The target is the H/ACA RNA-protein complex protein Gar1 from a Methanomicrobia archaeon, possibly a single domain of it; Gar1 belongs to the particles that convert selected uridines in RNA to pseudouridine.

Target sequence: MATKGKRLGTVLHVLNDQVIVRSGKLNIKRVLNATVVTAEKQQIGTVYDVFGPVGHPYVSIKVFASVKREELPQMTVFLR

The binder is a nanobody, a single antibody domain that reaches its target mainly through three loops, CDR1 to CDR3.

Starting design: EVQLVESGGGLVQAGGSLRLSCVASGINLEGHRGAWYRQPPGNERDWVATIIDTLTLYADSVKGRFTVSRDNAKNTLYLQMNSLEPEDTATYYCWDAEERIWGQGTLVTVSS

Backbone model:
Amino acid sequence: MATKGKRLGTVLHVLNDQVIVRSGKLNIKRVLNATVVTAEKQQIGTVYDVFGPVGHPYVSIKVFASVKREELPQMTVFLR
Amino acid sequence: EVQLVESGGGLVQAGGSLRLSCVASGINLEGHRGAWYRQPPGNERDWVATIIDTLTLYADSVKGRFTVSRDNAKNTLYLQMNSLEPEDTATYYCWDAEERIWGQGTLVTVSS
Repeated sequence: MATKGKRLGTVLHVLNDQVIVRSGKLNIKRVLNATVVTAEKQQIGTVYDVFGPVGHPYVSIKVFASVKREELPQMTVFLR
Repeated sequence: EVQLVESGGGLVQAGGSLRLSCVASGINLEGHRGAWYRQPPGNERDWVATIIDTLTLYADSVKGRFTVSRDNAKNTLYLQMNSLEPEDTATYYCWDAEERIWGQGTLVTVSS
């Protein structure tokens, strides 16, 4: 099952250049370093780390400098 | 030169409490994603808790019993562990996600 184009989850928190997303079950090896996009296909960053419970992990995304971080809270994001 | 040092582990009876400290040097923890992990004897390292700014997140097995916090003035992460159970026996490690470094660990042994 391919992970590209899959809903990753909803932005829970923004801190500095990182965004924390609560996600559903993931294949960690396949998602690390993957590009993350909005519903409008705007690239926002890459998956930096996965932590937390196996069934509902948290994903840390390193956000590109050009992204307006104040718009991200509660937004749904996707793997490209 | 960057270092995390855990302390506060020890032997405690079930139902007891311990407070672990993680003192950082060479970096400022403020603004960092900090975490506690634990490694039970003979097992893999498991996530326990994360603190990001004011957000705290916990493994289900410790929720309601453990509290993670940070004192920016002392550059220290804490893990308050209440209602300890024998299953909490492990070496506890502090982790800083920004520097990607571990502390040396502090052993917690919970006797029945």

Residues are numbered sequentially along each chain. The structures and the binding outcomes described here are all computed; none has been measured.

In its modelled pose, the starting design lies across a patch of strands and loops on the target. From CDR1, the binder's Arg33 forms a salt bridge with the target's Asp49 and also contacts Phe51. CDR2 supplies most of the hydrophobic surface: Ile52 rests against His13, Leu15 and Ile20, Asp53 touches Leu15, Leu55 meets His13, Leu57 lies against Phe51 and Tyr58, and Thr50 contacts Phe51. The framework residue Trp47 covers Gly52, Pro53 and Tyr58, while Glu98 in CDR3 hydrogen-bonds to Gln18. Each variant below is compared with the template, the best design so far, which at first is this one.

The first variant combines D53S in CDR2 with R100Y in CDR3. For binding to the target, the pair is predicted to be strongly detrimental, and the template stays. Asp53 lies against the target's Leu15, and Arg100 makes only slight contact with Tyr48. With both replaced, the model no longer places the binder reliably, so the new contacts cannot be read. The old ones look too modest to explain so large a loss, and the two swaps are not separated.

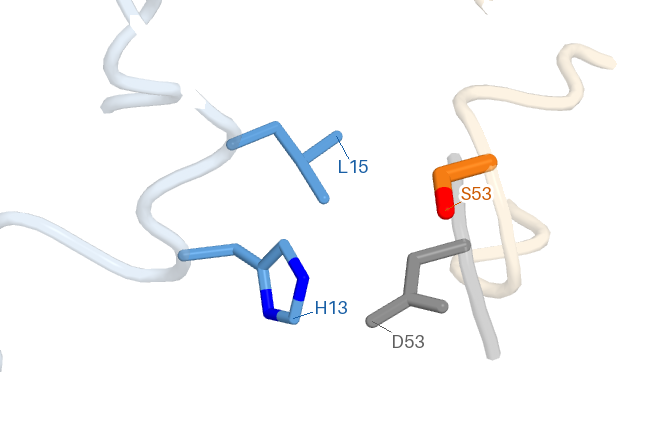
D53S in close-up, with the old side chain in gray, the new one in orange and the target's His13 and Leu15 in blue. Only one of the repeated predictions is pictured each time, with dashes for its possible hydrogen bonds; some don't hold up in repeat predictions, and the text doesn't count them.

The next variant carries R33Y alone, in CDR1. The interface with the target after R33Y is predicted to be far less stable, and the swap is not kept. In the template, Arg33 contacts Asp49 and Phe51 and pairs its positive charge with Asp49's negative one. Tyrosine is aromatic but uncharged, so it cannot replace the salt bridge, which probably accounts for much of the loss. No dependable pose emerges for Tyr33.

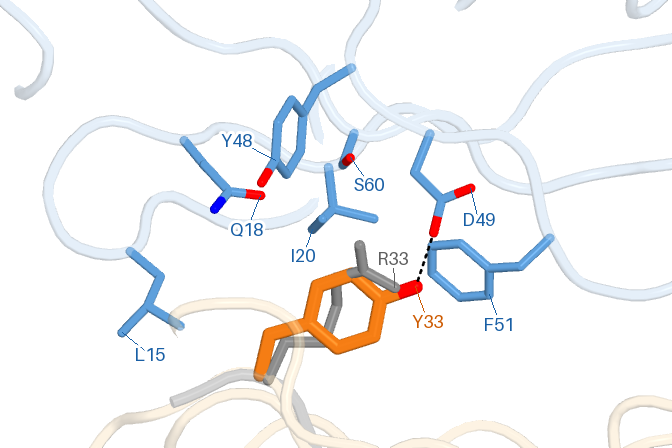
R33Y in close-up, among the target's Leu15, Gln18, Ile20, Tyr48, Asp49, Phe51 and Ser60.

I52G in CDR2 comes next, together with R100K in CDR3. Applied to this binder, the pair yields what is predicted to be a much looser binder of the target, and the template is unchanged. Ile52 fills the space against His13, Leu15 and Ile20, whereas glycine has no side chain to do so. R100K keeps the positive charge at a position that only grazes Tyr48. The loss of hydrophobic surface at position 52 is therefore the likelier cause, though the pair does not prove it, and the modelled pose is unreliable.

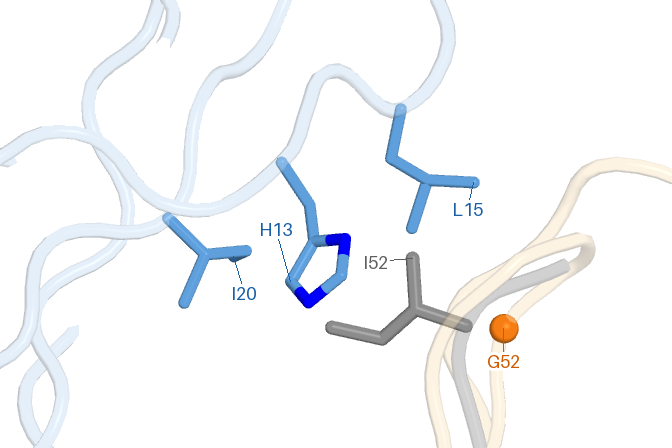
I52G in close-up, beside the target's His13, Leu15 and Ile20.

A97I, in CDR3, is tested alone. For binding to the target, A97I is predicted to be neutral, and the template is retained. Ala97 just reaches Tyr48; the larger Ile97 lies against Asp49. Around it, Arg33 trades its contact with Phe51 for one with Tyr48 and a hydrogen bond to Ser60, Ile52 reaches Phe51, and Asp53 lets go of Leu15. These gains and losses may roughly cancel, and a purely hydrophobic side chain has little to offer a charged aspartate.

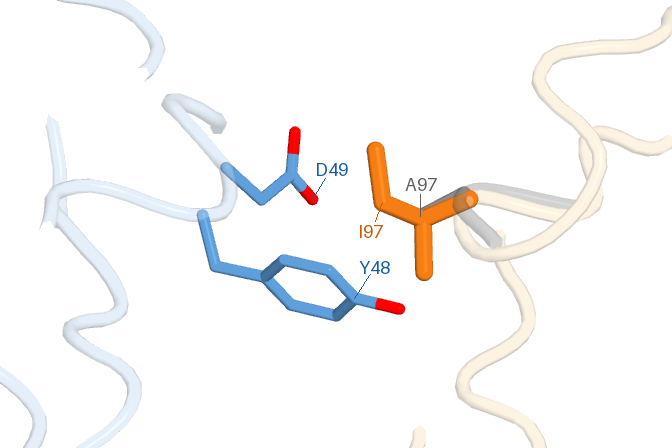
A97I in close-up, with the old binder laid onto the new pose, near the target's Tyr48 and Asp49.

L57G changes the end of CDR2. The interface with the target after L57G is predicted to be less stable, so Leu57 remains in the template. Its side chain covers Phe51 and Tyr58. Glycine removes that hydrophobic cover, which plausibly explains the loss, although the variant's own pose is too uncertain to show what takes its place.

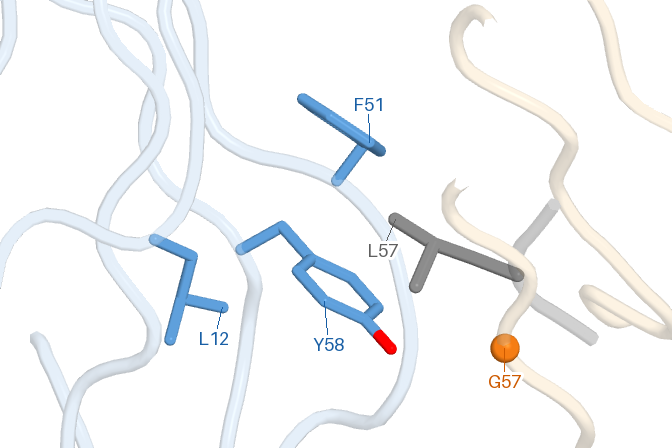
L57G in close-up, near the target's Leu12, Phe51 and Tyr58.

Two neighbours in CDR3 change together in the following variant, A97T and E98K. Applied to this binder, they yield what is predicted to be a tighter binder of the target, and both are carried forward in a new template. Thr97 contacts Tyr48 and Asp49 and hydrogen-bonds to Asp49, where Ala97 had only a faint contact with Tyr48. Lys98 gives up Glu98's hydrogen bond to Gln18 and merely grazes Tyr48. Ile52 gains Phe51 but loses Ile20, Arg33 leaves Phe51, and Asp53 leaves Leu15. Thr97's polar contact with Asp49 may help, as may the removal of a negative charge from CDR3, but the pair leaves their shares unresolved.

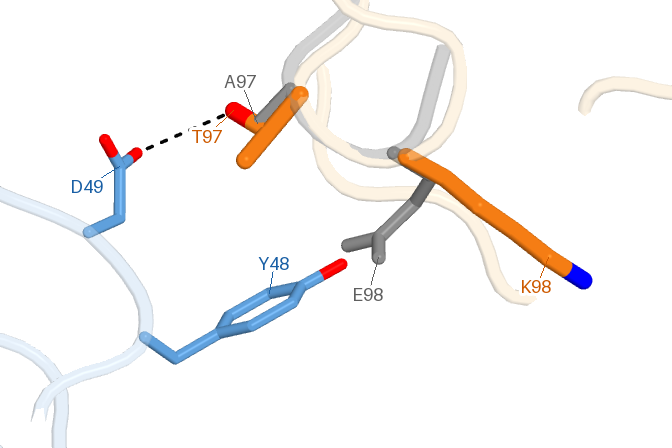
A97T and E98K in close-up, with the old binder laid onto the new pose, near the target's Tyr48 and Asp49.

On this template, R33F is combined with T97W. For binding to the target, the combination is predicted to be strongly detrimental, and it is dropped. Arg33 now hydrogen-bonds to Gln18 and Ser60, contacts Tyr48 and keeps its salt bridge with Asp49; Thr97 also hydrogen-bonds to Asp49. Phenylalanine can make none of Arg33's polar contacts, and tryptophan is far bulkier than threonine. Either change could do the damage, and no trustworthy pose is available to decide between them.

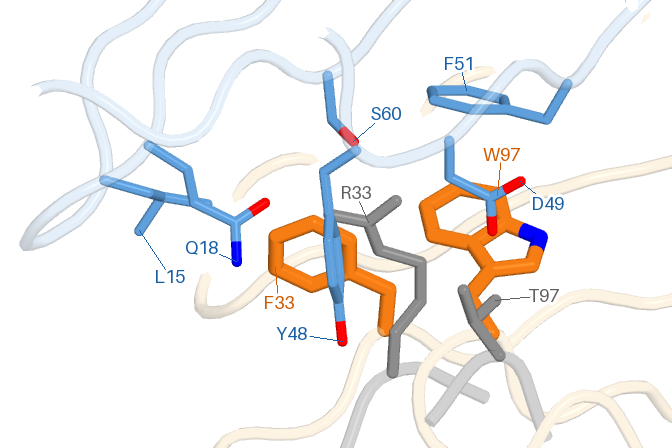
R33F and T97W in close-up, among the target's Leu15, Gln18, Tyr48, Asp49, Phe51 and Ser60.

R33Y returns in the next variant, now with L55I in CDR2. The interface with the target after these swaps is predicted to be far less stable, and the template stands. Arg33's salt bridge and hydrogen bonds are again at stake, while Leu55 touches His13 and Leu15. Since R33Y alone was also predicted to be very costly in the starting design, the lost charge is a reasonable suspect. What L55I contributes remains unknown, and the pose is not dependable.

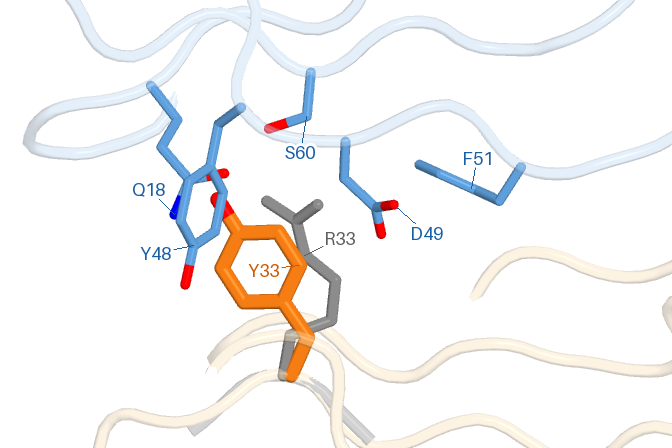
R33Y in close-up, laid onto the earlier design's pose, with the target's Gln18, Tyr48, Asp49, Phe51 and Ser60.

L55Y and L57R replace both CDR2 leucines. Applied to this binder, they yield what is predicted to be a far looser binder of the target, and neither is adopted. Leu55 meets His13 and Leu15; Leu57 meets Phe51 and Tyr58. Arginine places a charge where a hydrophobic side chain had covered two aromatic residues, a likely mismatch. Tyr55 may be too bulky, but its effect cannot be isolated, and the model settles on no clear arrangement.

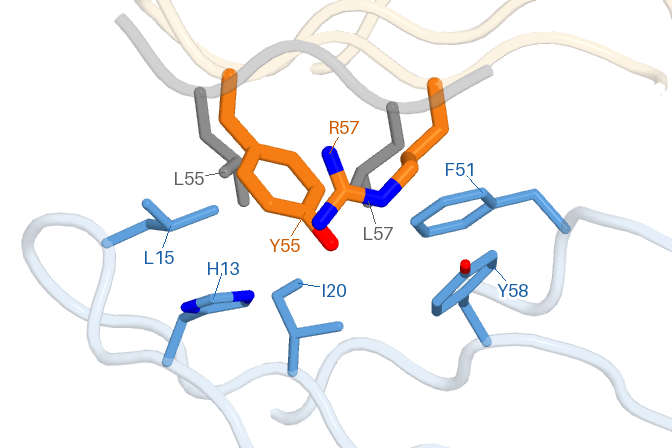
L55Y and L57R in close-up, near the target's His13, Leu15, Ile20, Phe51 and Tyr58.

L55Q tests position 55 by itself. For binding to the target, L55Q is predicted to be strongly detrimental, and Leu55 is kept. Glutamine is of similar size to leucine but polar, so it is probably a poor match for the hydrophobic contact with Leu15. The new side chain's position cannot be read with confidence.

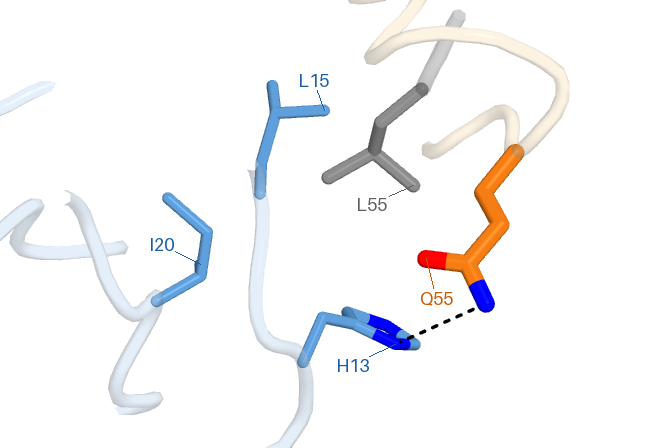
L55Q in close-up, beside the target's His13, Leu15 and Ile20.

L55M is then paired with K98T in CDR3. The interface with the target after this pair is predicted to be less stable, and the template does not change. Met55 keeps His13 and Leu15 and adds Ile20, Asp53 gains a hydrogen bond to Asn16, and Thr98 touches Tyr48 as lightly as Lys98 did. By contacts alone the variant looks no poorer, so they do not explain the result.

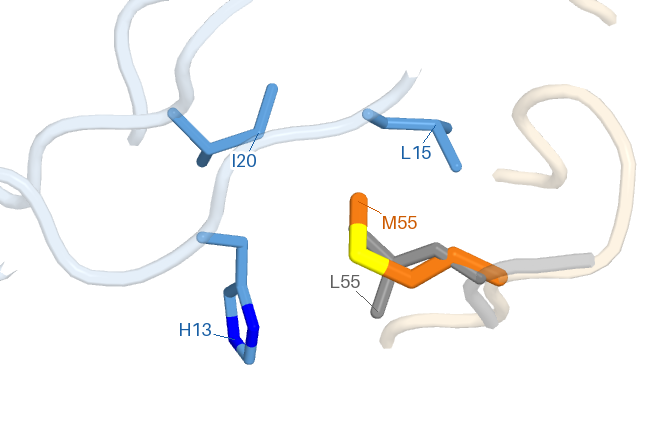
L55M in close-up, beside the target's His13, Leu15 and Ile20.

R33Y appears once more, this time with L55P. Applied to this binder, the pair yields what is predicted to be a looser binder of the target, and the template is retained. Here the pose can be read, and it shifts. Tyr33 contacts Ile20, Asp49, Phe51 and Ser60 and hydrogen-bonds to Asp49, but the salt bridge is gone. Pro55 keeps His13 and loses Leu15. The backbone of Gly31 gains a hydrogen bond to Asn16, Ile52 exchanges Phe51 for Ile20, and Asp53 regains Leu15, while Trp47 loses Tyr58 and Thr97 no longer lies against Asp49. Tyr33's new contacts evidently do not compensate for the rest, though the two swaps cannot be separated.

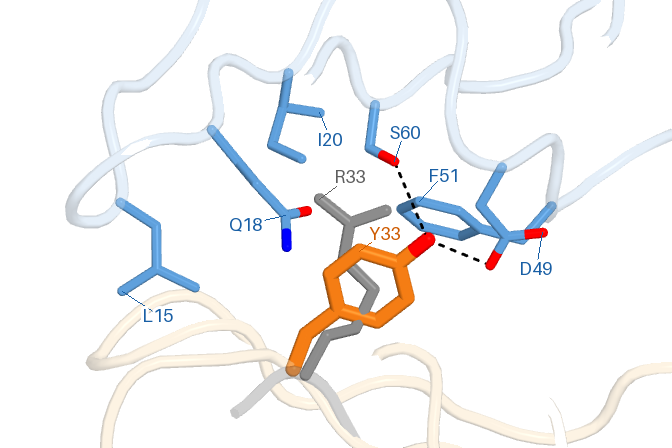
R33Y in close-up, with the old binder laid onto the new pose, among the target's Leu15, Gln18, Ile20, Asp49, Phe51 and Ser60.

The next variant joins T50I in CDR2 to R100Y in CDR3. For binding to the target, the pair is predicted to be detrimental, and it is not carried forward. Ile50 keeps Thr50's contact with Phe51. Arg100 only skims Leu32; Tyr100 does the same and adds a slight touch on Asp49, while Lys98 moves against Tyr48. Nothing in these contacts accounts for the loss.

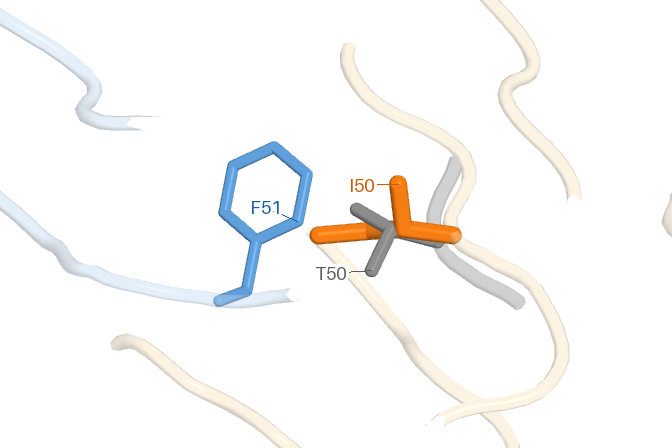
T50I in close-up, beside the target's Phe51.

H32S in CDR1 and T56I in CDR2 are introduced together. The interface with the target after these swaps is predicted to be more stable, and both enter the template. Neither position has a steady contact with the target before or after the change. The benefit must therefore be indirect, and the contacts do not show its source or which swap supplies it.

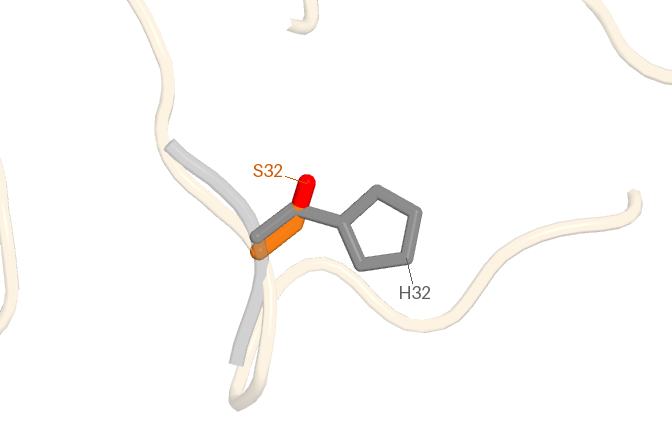
H32S in close-up, with no target residue close enough to be drawn.

T97S and R100K then alter CDR3. Applied to this binder, they yield what is predicted to be a looser binder of the target, and the template stays. Thr97 contacts Tyr48 and Asp49 and hydrogen-bonds to Asp49, whereas Ser97 only brushes Asp49. Arg100's side chain hydrogen-bonds to the backbone of Tyr48, and Lys100 loses that bond despite keeping the charge. The weaker hold on Tyr48 and Asp49 is a plausible cause, shared between the two swaps.

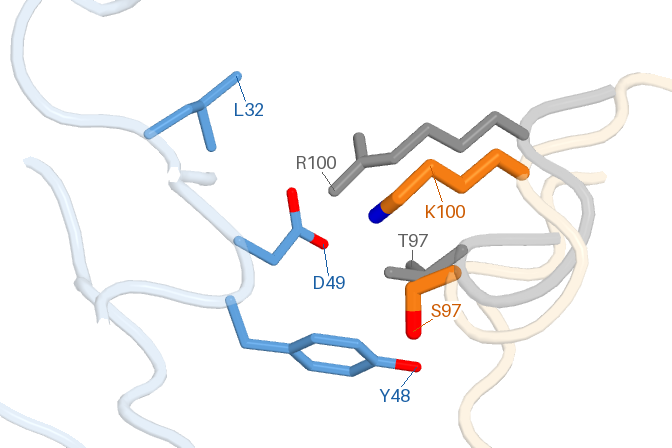
T97S and R100K in close-up, near the target's Leu32, Tyr48 and Asp49.

T97S is also tried with T54V in CDR2. For binding to the target, this pair is predicted to be detrimental, and Thr97 remains. Ser97 keeps the hydrogen bond to Asp49 but not the surrounding contact with Tyr48 and Asp49, and Arg100 loses its bond to Tyr48's backbone. Serine lacks threonine's methyl group, which may matter here. Residue 54 has no steady contact in either form, so its part is unclear.

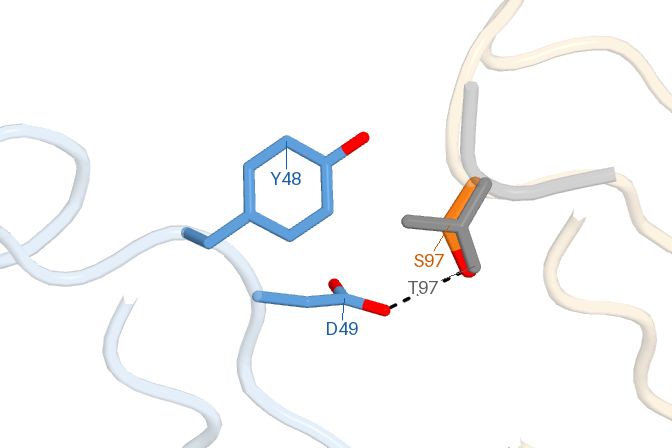
T97S in close-up, near the target's Tyr48 and Asp49.

E99N alters CDR3 alone. The interface with the target after E99N is predicted to be more stable, and the swap joins the template. Neither Glu99 nor Asn99 has a steady contact with the target. Elsewhere, however, Glu30 in CDR1 gains a hydrogen bond to Tyr48 and a salt bridge with Lys62. These may carry the benefit, though the contacts do not show how residue 99 brings them about.

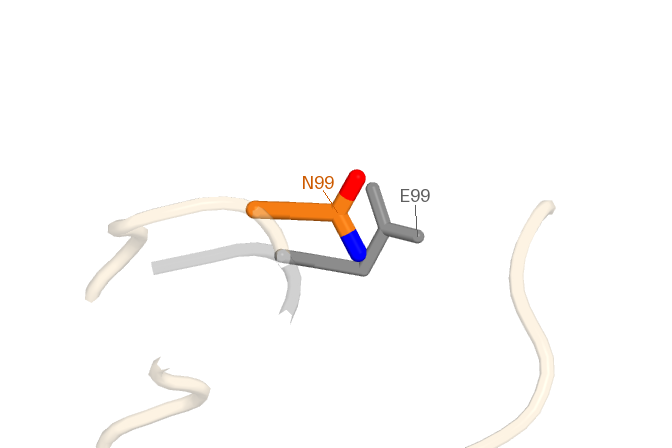
E99N in close-up, with no target residue close enough to be drawn.

This last template is the best design overall, predicted to bind far more strongly than the starting one. It differs by H32S, T56I, A97T, E98K and E99N.

Final design: EVQLVESGGGLVQAGGSLRLSCVASGINLEGSRGAWYRQPPGNERDWVATIIDTLILYADSVKGRFTVSRDNAKNTLYLQMNSLEPEDTATYYCWDTKNRIWGQGTLVTVSS

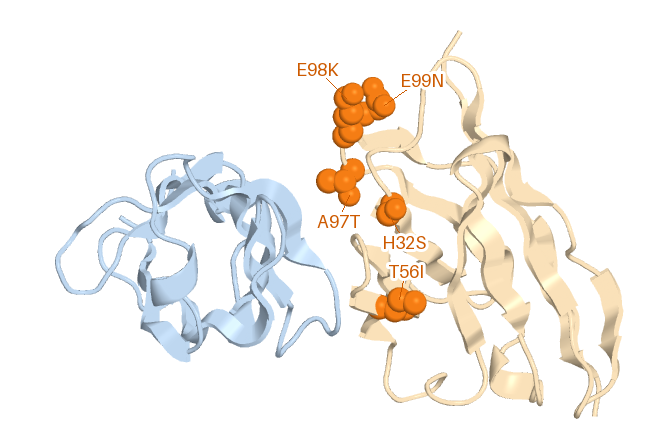
The whole final complex, with the target in pale blue, the binder in pale orange and the side chains that differ from the start as orange spheres.

Taken together, the predictions favor a binder that meets this target with a hydrophobic CDR2 flanked by well-placed charged and polar groups. Position 33 calls for arginine, whose positive charge answers Asp49; every variant with tyrosine or phenylalanine there is predicted to be worse, and R33Y is so on its own. Position 57 needs a hydrophobic side chain over Phe51 and Tyr58, as the loss with glycine suggests. Leucine is the best choice seen at position 55, against His13 and Leu15: glutamine alone is very costly, and isoleucine, tyrosine, methionine and proline all appear in losing pairs. Ile52 probably matters for similar hydrophobic reasons, although I52G was never tested alone. Trp47 and Thr50 complete the surface around Phe51, but Trp47 was never varied and Thr50 only in a pair.

In CDR3, threonine at position 97 suits Tyr48 and Asp49 better than the alternatives tried, with the reservation that only isoleucine was tested singly there. Arg100 is worth keeping for its bond to Tyr48's backbone, yet every swap at that position came with another. Replacing Glu99 with asparagine is favored, and replacing Glu98 with lysine may be. What to avoid is clearest where contact is closest: removing the charge at position 33, or placing polar or missing side chains where the CDR2 leucines sit. The gains from residues that never touch the target are a reminder that contacts alone do not explain every prediction.